Target, a rhodanese from Nonlabens (possibly a single domain of the protein): MKKLILFISFLSISASIQAQEINELLHQYNRMSVPYITVQTLKMEYDQYIILDTRKKPEYEVSHLPGAIWVGEDFDAKKLNTLRHVIGDNPIVVYCSVGIRSEDYGEKALQAGFKNIFNLYGSIFSWKDAGYSLVDSNDMATERVHVFSKEWEKYLKTGEKVY

Starting binder, a 121-residue nanobody: QVQLQESGGGLVQPGGSLRLSCAASGFTMSKHTMYWVRQAPEKGLEWVSTILRGGTEPYYKESVKGRFTVSRDNAKNTLYLQMNSLKPEDAAQYYCATVTVDSDGFSVSYRGQGTQVTVSS

Modelled complex:
Amino acid sequence: MKKLILFISFLSISASIQAQEINELLHQYNRMSVPYITVQTLKMEYDQYIILDTRKKPEYEVSHLPGAIWVGEDFDAKKLNTLRHVIGDNPIVVYCSVGIRSEDYGEKALQAGFKNIFNLYGSIFSWKDAGYSLVDSNDMATERVHVFSKEWEKYLKTGEKVY
Amino acid sequence: QVQLQESGGGLVQPGGSLRLSCAASGFTMSKHTMYWVRQAPEKGLEWVSTILRGGTEPYYKESVKGRFTVSRDNAKNTLYLQMNSLKPEDAAQYYCATVTVDSDGFSVSYRGQGTQVTVSS
Repeated sequence: MKKLILFISFLSISASIQAQEINELLHQYNRMSVPYITVQTLKMEYDQYIILDTRKKPEYEVSHLPGAIWVGEDFDAKKLNTLRHVIGDNPIVVYCSVGIRSEDYGEKALQAGFKNIFNLYGSIFSWKDAGYSLVDSNDMATERVHVFSKEWEKYLKTGEKVY
Repeated sequence: QVQLQESGGGLVQPGGSLRLSCAASGFTMSKHTMYWVRQAPEKGLEWVSTILRGGTEPYYKESVKGRFTVSRDNAKNTLYLQMNSLKPEDAAQYYCATVTVDSDGFSVSYRGQGTQVTVSS
């Protein structure tokens, strides 16, 4: 009993330390204006969401979540409305590298009248570090992740880091 | 110019089957993600399934999983939706859709005119 409890506590502490790095980063930069969804929840419910990549095009082309639609960093209501034929009334998950740029995008989308928008907590970095699949521009599996910059690469623990 | 034309809809009884087709022109279907979406009267547009460009399995809305099968014939530039064990709640206008890039490099979606599926006893 005590050995099992101690082992579980040690694993929980390690996971908490990694989550704390992302949590501290998001707390520092984000306003929580867009509700979060975890990578685990998205993985289990993947088929229910339209997934929008709010990174720069070169980041998307290195790798992205399977089926993600690239929309770029700068929200534009007219541009997002051109995706109405695939979005419809479905809930939307926005993501970027860690969840900062995607909050700004999601907040503007909510203000413009789009509904049911969720921000992927830890975004593609947490998705990759959870061991979930990424695809390249040809929808082929890849381990590569564009890490945005050297300053941000420390928030990605696995995969092949690319600039 | 991107064009999509759906066909194969019709009237069936509950438990029946239909096979929808979507003929594409103006783009190479195998290089794009393709979608099936539907809209019932007085309802919004609802996602049904997605087939990616690569060799991954298609994705399905939970309520149609096991009953619907999406596939494509790249040589004919045609997308299919095989619908089995149809239920009244499947009655809708069915559209195929895709996402391409506009002249500014941003994603834009297209869909066809749709084909009607009616399920009644």

The site centred on target residues Lys79 to Asn90, a helix and the loop after it, with Tyr46, Asp47, Pro66, Trp70 and Asp139 around them. The nanobody met it with all three CDR loops and part of its framework. Numbering is sequential along each chain and follows no antibody scheme.

All structures and outcomes here are model predictions, and experiments might show otherwise. Each trial made one substitution in the parent, the best design up to that point.

## Trial 1: Tyr35→Gln

Tyr35→Gln in CDR1 was predicted to impair binding severely. The tyrosine had rested against target Val86, and the variant could not be placed reliably on the target. A flexible, polar glutamine was probably a poor stand-in for the ring.

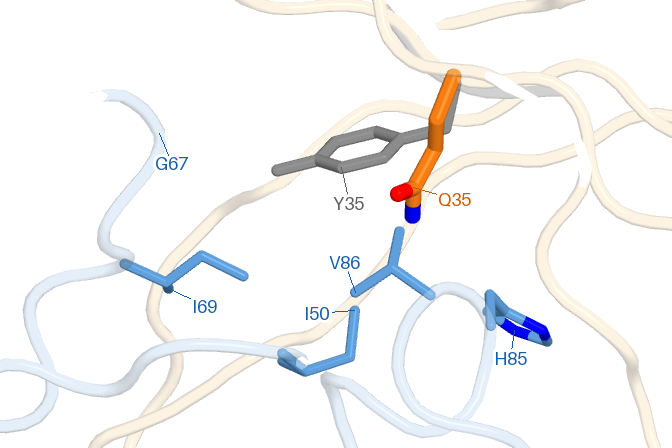
Tyr35→Gln laid onto the parent's pose near target Ile69 and Val86, with the old side chain gray, the new one orange and target residues blue. Each close-up shows one of several predicted models, with close polar atoms joined by dashes; some don't hold up in repeat predictions, and the text doesn't count them.

## Trial 2: Arg53→Gly

In CDR2, Arg53→Gly scored level with the parent and was not kept. It gave up a salt bridge and packing with target Asp139, plus a hydrogen bond to the backbone of target Ser137. Only its own backbone bond to Asp139 remained, so the arginine side chain apparently brought little net benefit.

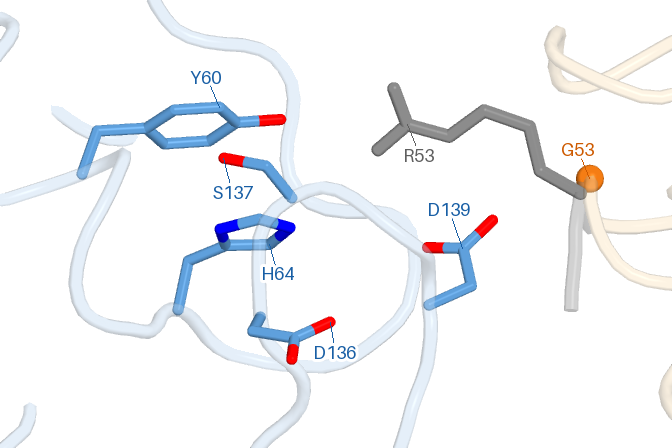
Arg53→Gly beside target Asp136, Ser137 and Asp139.

## Trial 3: Tyr110→Ala

The CDR3 substitution Tyr110→Ala scored below the parent. The tyrosine had only grazed target His85, yet without it the pose shifted. Binder Ser107 lost its hydrogen bonds to target Trp70 and Thr82, and binder Phe106 left Trp70, while binder Tyr35 and Val101 picked up target Ile87 and Trp70, respectively. The ring may have helped hold CDR3 in shape.

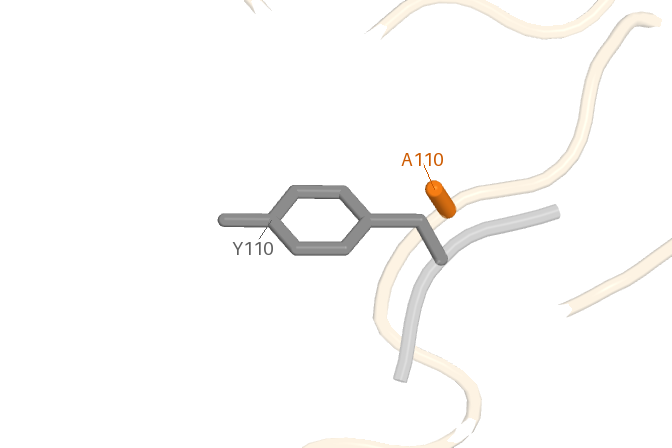
Tyr110→Ala, with the old binder laid onto the new pose and no target residue near enough to draw.

## Trial 4: Leu52→Met

Leu52→Met in CDR2 was predicted to be harmless but no gain, so leucine stayed. Methionine kept the contact with target Pro66 and also reached Gly67, which suggests that extra packing there was worth little.

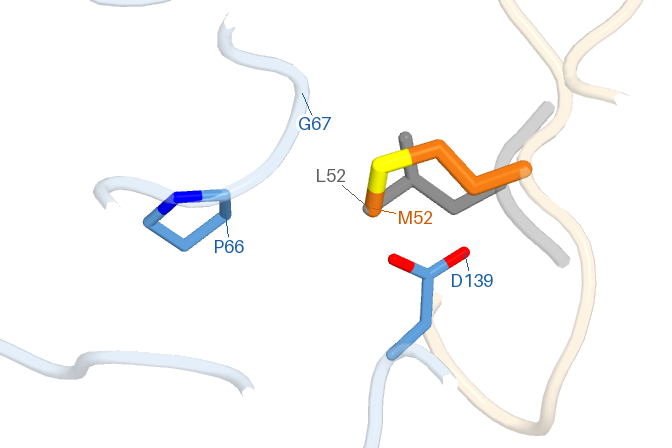
Leu52→Met with target Pro66, Gly67 and Asp139.

## Trial 5: Ala97→Tyr

Ala97→Tyr, at the base of CDR3, scored far below the parent. Alanine had lightly brushed target His85 and Val86, and with tyrosine no dependable pose emerged. There was probably too little room for a ring.

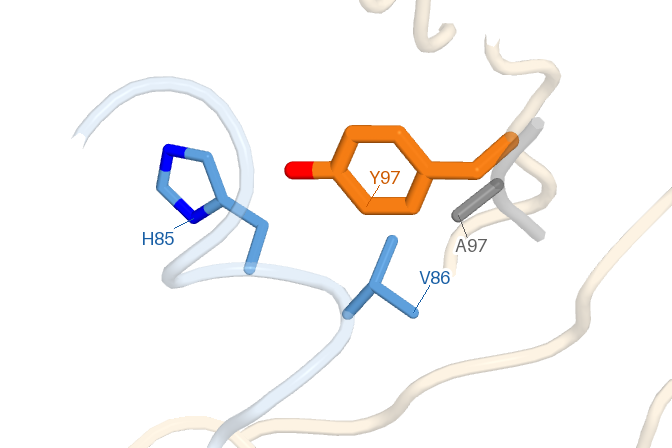
Ala97→Tyr next to target His85 and Val86.

## Trial 6: Arg53→Lys

Arg53→Lys was predicted to improve binding, and this variant became the parent. Lysine kept the hydrogen bond to the backbone of target Ser137, along with the backbone bond and packing to target Asp139, although the salt bridge disappeared. The slimmer side chain may have fitted this loop more easily, but the contacts alone do not explain the gain.

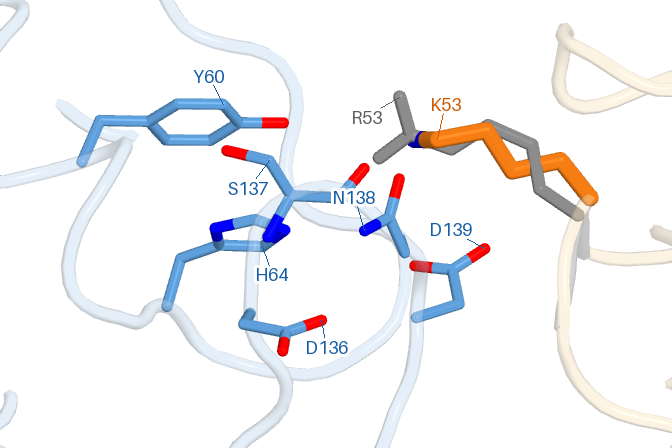
Arg53→Lys among target His64, Ser137, Asn138 and Asp139.

## Trial 7: Gly55→Ala

Adding a methyl group to CDR2 through Gly55→Ala was predicted to be harmful. Both residues made only marginal contact with target Asp139. Farther away, binder Tyr59 lost its packing on target Tyr46, and binder Lys65 its salt bridge to target Asp47. Glycine allows backbone angles that alanine disfavors, and the loop may have needed them.

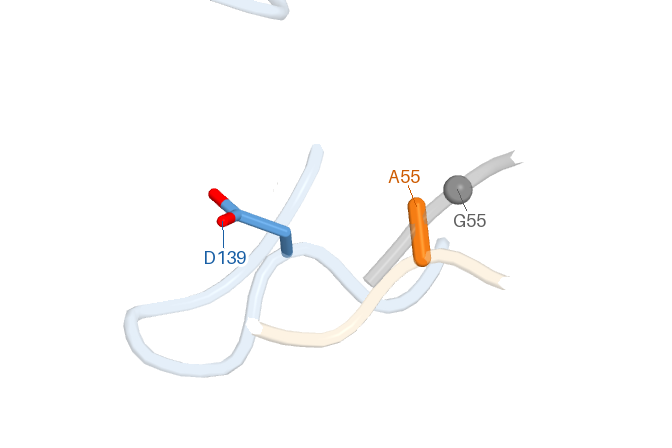
Gly55→Ala near target Asp139.

## Trial 8: Phe106→Trp

With Phe106→Trp in CDR3, the design scored below the parent. Either ring lay against target Trp70 and Lys79, but the centre of the interface rearranged. Binder Val99 lost target Leu83 and Val86, and binder Tyr35 moved from Val86 to Ile87. New contacts from binder Val37 and Leu45 to that same target loop apparently did not compensate.

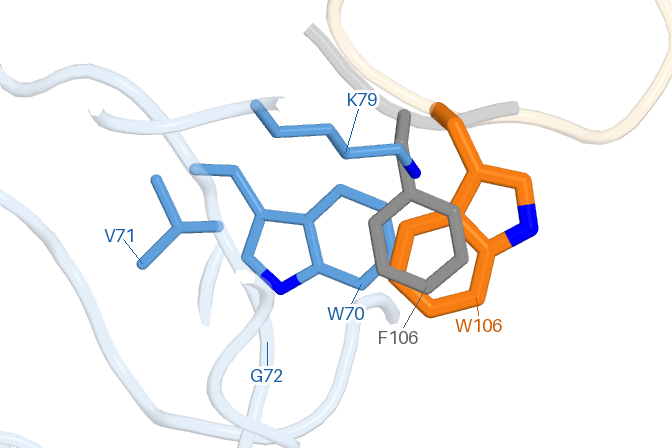
Phe106→Trp with target Trp70, Val71, Gly72 and Lys79.

## Trial 9: Tyr35→Phe

Tyr35→Phe was predicted to be very harmful. Phenylalanine retained the ring that had touched target Val86, yet it gave no trustworthy pose. Taken with the glutamine result, this suggests that the position needed both ring and hydroxyl, although the target contacts reveal no role for the hydroxyl.

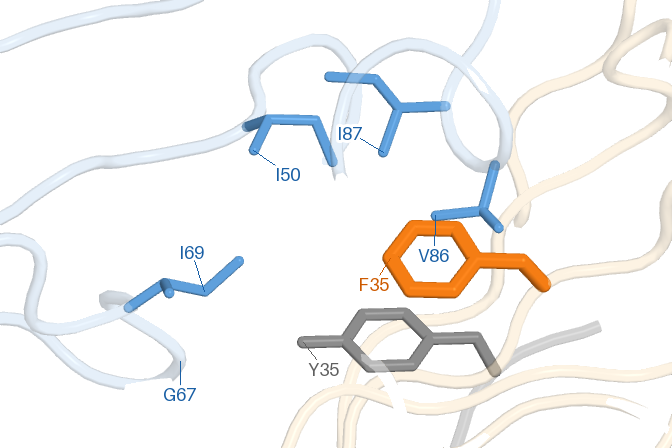
Tyr35→Phe near target Gly67, Ile69, Val86 and Ile87.

## Trial 10: Ser109→Asn

In CDR3, Ser109→Asn scored far below the parent. Serine had hydrogen-bonded to the backbone of target Thr82 and His85 while nestling against Leu83, His85 and Val86. The variant's placement was uncertain, probably because asparagine was too large for so snug a polar fit.

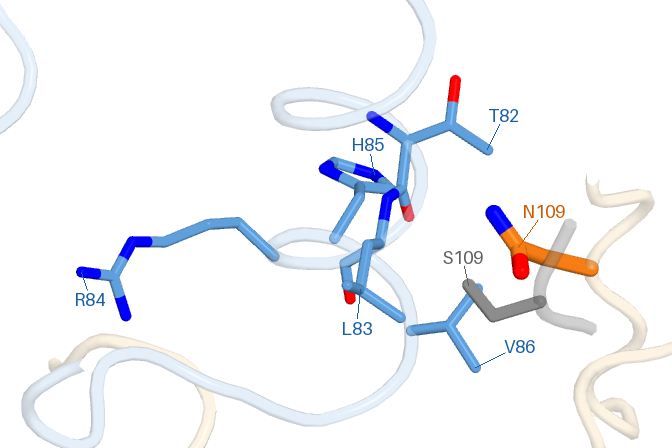
Ser109→Asn alongside target Thr82 through Val86.

## Trial 11: Phe106→Ser

Phe106→Ser left predicted binding essentially unchanged and was not carried forward. Serine lost the packing on target Trp70 and scarcely reached Lys79, which also lost its salt bridge with binder Asp104. The position thus seemed to tolerate losing its ring better than enlarging it.

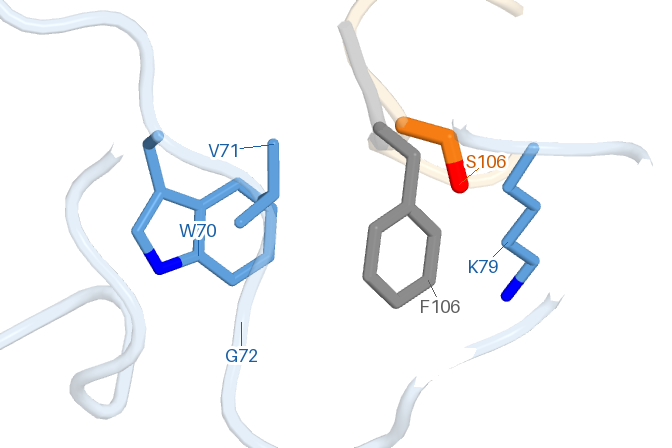
Phe106→Ser beside target Trp70 and Lys79.

## Trial 12: Lys53→His

Lys53→His was predicted to impair binding. Histidine packed against target Asn138 and Asp139 and added a hydrogen bond to Asp139, but lost the bond to the Ser137 backbone. The salt bridge from binder Asp104 to target Lys79 also went. Reaching Ser137 cannot be the whole explanation, since arginine did so and fared no better than glycine.

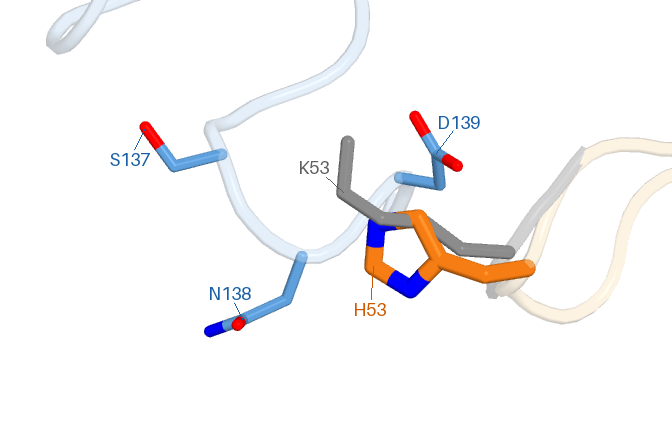
Lys53→His with target Ser137, Asn138 and Asp139.

## Trial 13: Tyr59→Asn

The CDR2 substitution Tyr59→Asn scored about the same as the parent, which was retained. Asparagine held on to target Asp47 but not Tyr46, and binder Asp104 lost its salt bridge to target Lys79. New backbone hydrogen bonds, from binder Gly44 to target Asp89 and binder Trp47 to target Asn90, may have offset those losses.

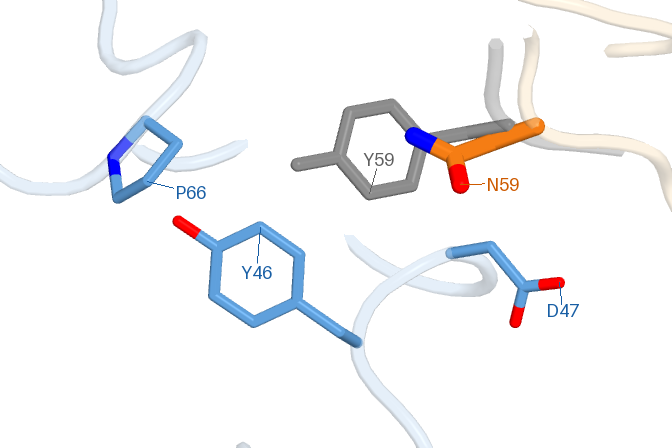
Tyr59→Asn near target Tyr46, Asp47 and Pro66.

## Trial 14: Leu52→Asn

Leu52→Asn was predicted to be helpful and joined Lys53 in the parent. Leucine had by now been lying against target Pro66 and Asp139, whereas asparagine only skimmed Asp139. Meanwhile, the backbone of binder Tyr60 gained a hydrogen bond to target Asp47. As methionine had brought no gain, a smaller polar residue may have let this region settle better than a hydrophobic one did.

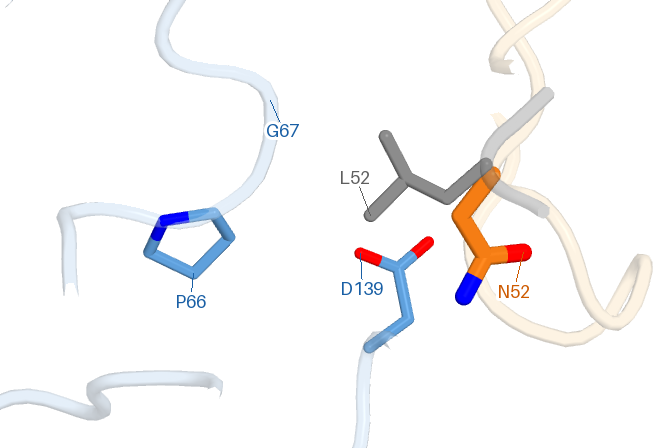
Leu52→Asn beside target Pro66, Gly67 and Asp139.

## Trial 15: Tyr59→Ser

Tyr59→Ser was neutral for predicted binding, and tyrosine stayed. Like asparagine, serine touched target Asp47 but not Tyr46. The backbone bond from binder Tyr60 switched from target Asp47 to Gln48. Again the ring appeared dispensable.

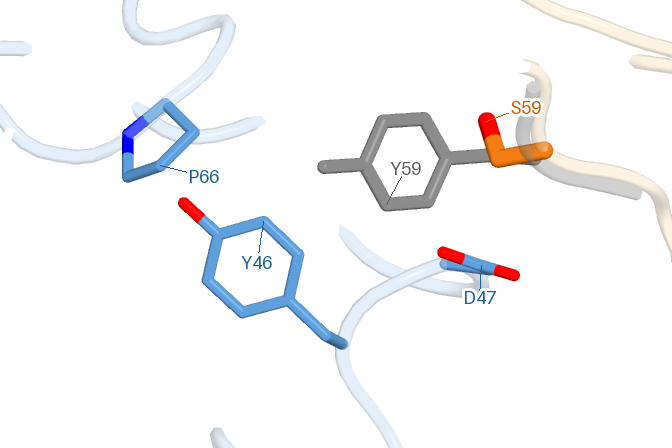
Tyr59→Ser with target Tyr46, Asp47 and Pro66.

## Trial 16: Ala97→Met

Ala97→Met was predicted to impair binding sharply. Alanine had sat just within reach of target His85 and Val86, and methionine yielded no convincing complex. Since a flexible chain failed as the tyrosine ring had, size was the likely problem.

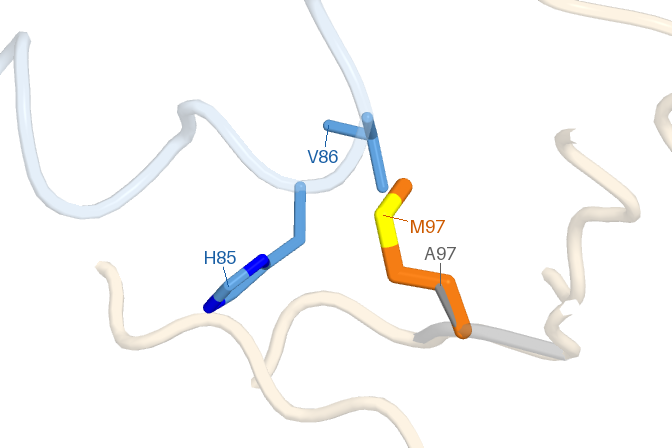
Ala97→Met laid onto the parent's pose near target His85 and Val86.

## Trial 17: Gly105→Asp

Gly105→Asp in CDR3 scored above the parent and was kept. Glycine had offered target Lys57 a backbone hydrogen bond. Aspartate formed a salt bridge with it and packed against target Trp70, which binder Phe106 no longer touched. Pairing opposite charges plausibly supplied the gain.

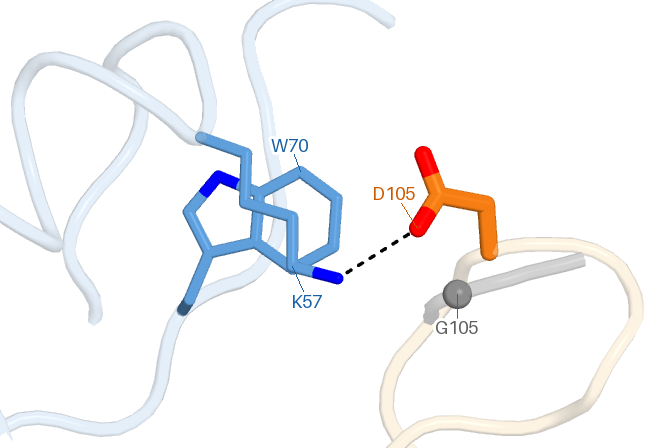
Gly105→Asp with target Lys57 and Trp70.

## The resulting design

The best design carried Leu52→Asn, Arg53→Lys and Gly105→Asp. It scored far above the start, and its interface was predicted with confidence.

Final sequence: QVQLQESGGGLVQPGGSLRLSCAASGFTMSKHTMYWVRQAPEKGLEWVSTINKGGTEPYYKESVKGRFTVSRDNAKNTLYLQMNSLKPEDAAQYYCATVTVDSDDFSVSYRGQGTQVTVSS

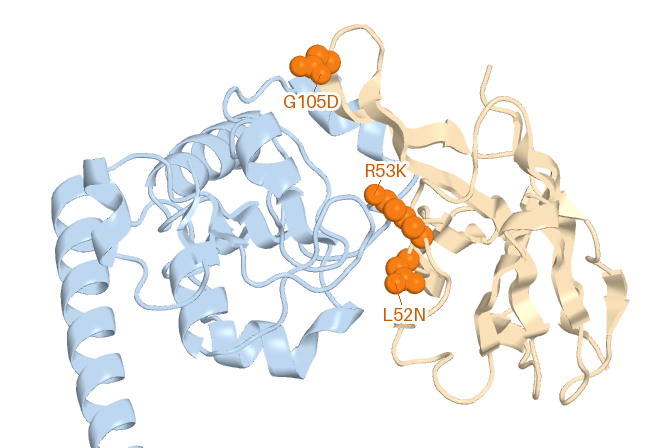
The whole final complex, with the target pale blue, the binder pale orange and the side chains that differ from the start as orange spheres.

## What the target wants

The predictions favor a close fit around target Thr82 to Val86. On the binder, that means tyrosine at 35, a small residue such as alanine at 97, and serine at 109 to bond with the target backbone. Binder Val99, Ser107 and the framework residues facing target Asp47 and Asp89 also made contacts, but were never varied.

Around this centre, the favored binder residues are aspartate at 105 facing target Lys57, lysine at 53 by target Ser137 and Asp139, and asparagine at 52. Binder positions 59 and 106 accepted small polar side chains without gain.

The predictions argue most strongly against added bulk at binder positions 97 and 109, and against replacing Tyr35, even with phenylalanine. They also disfavor tryptophan at 106 and histidine in place of Lys53. Binder Gly55 and Tyr110 are best retained, since alanine at either was predicted to be harmful despite how little they touched the target.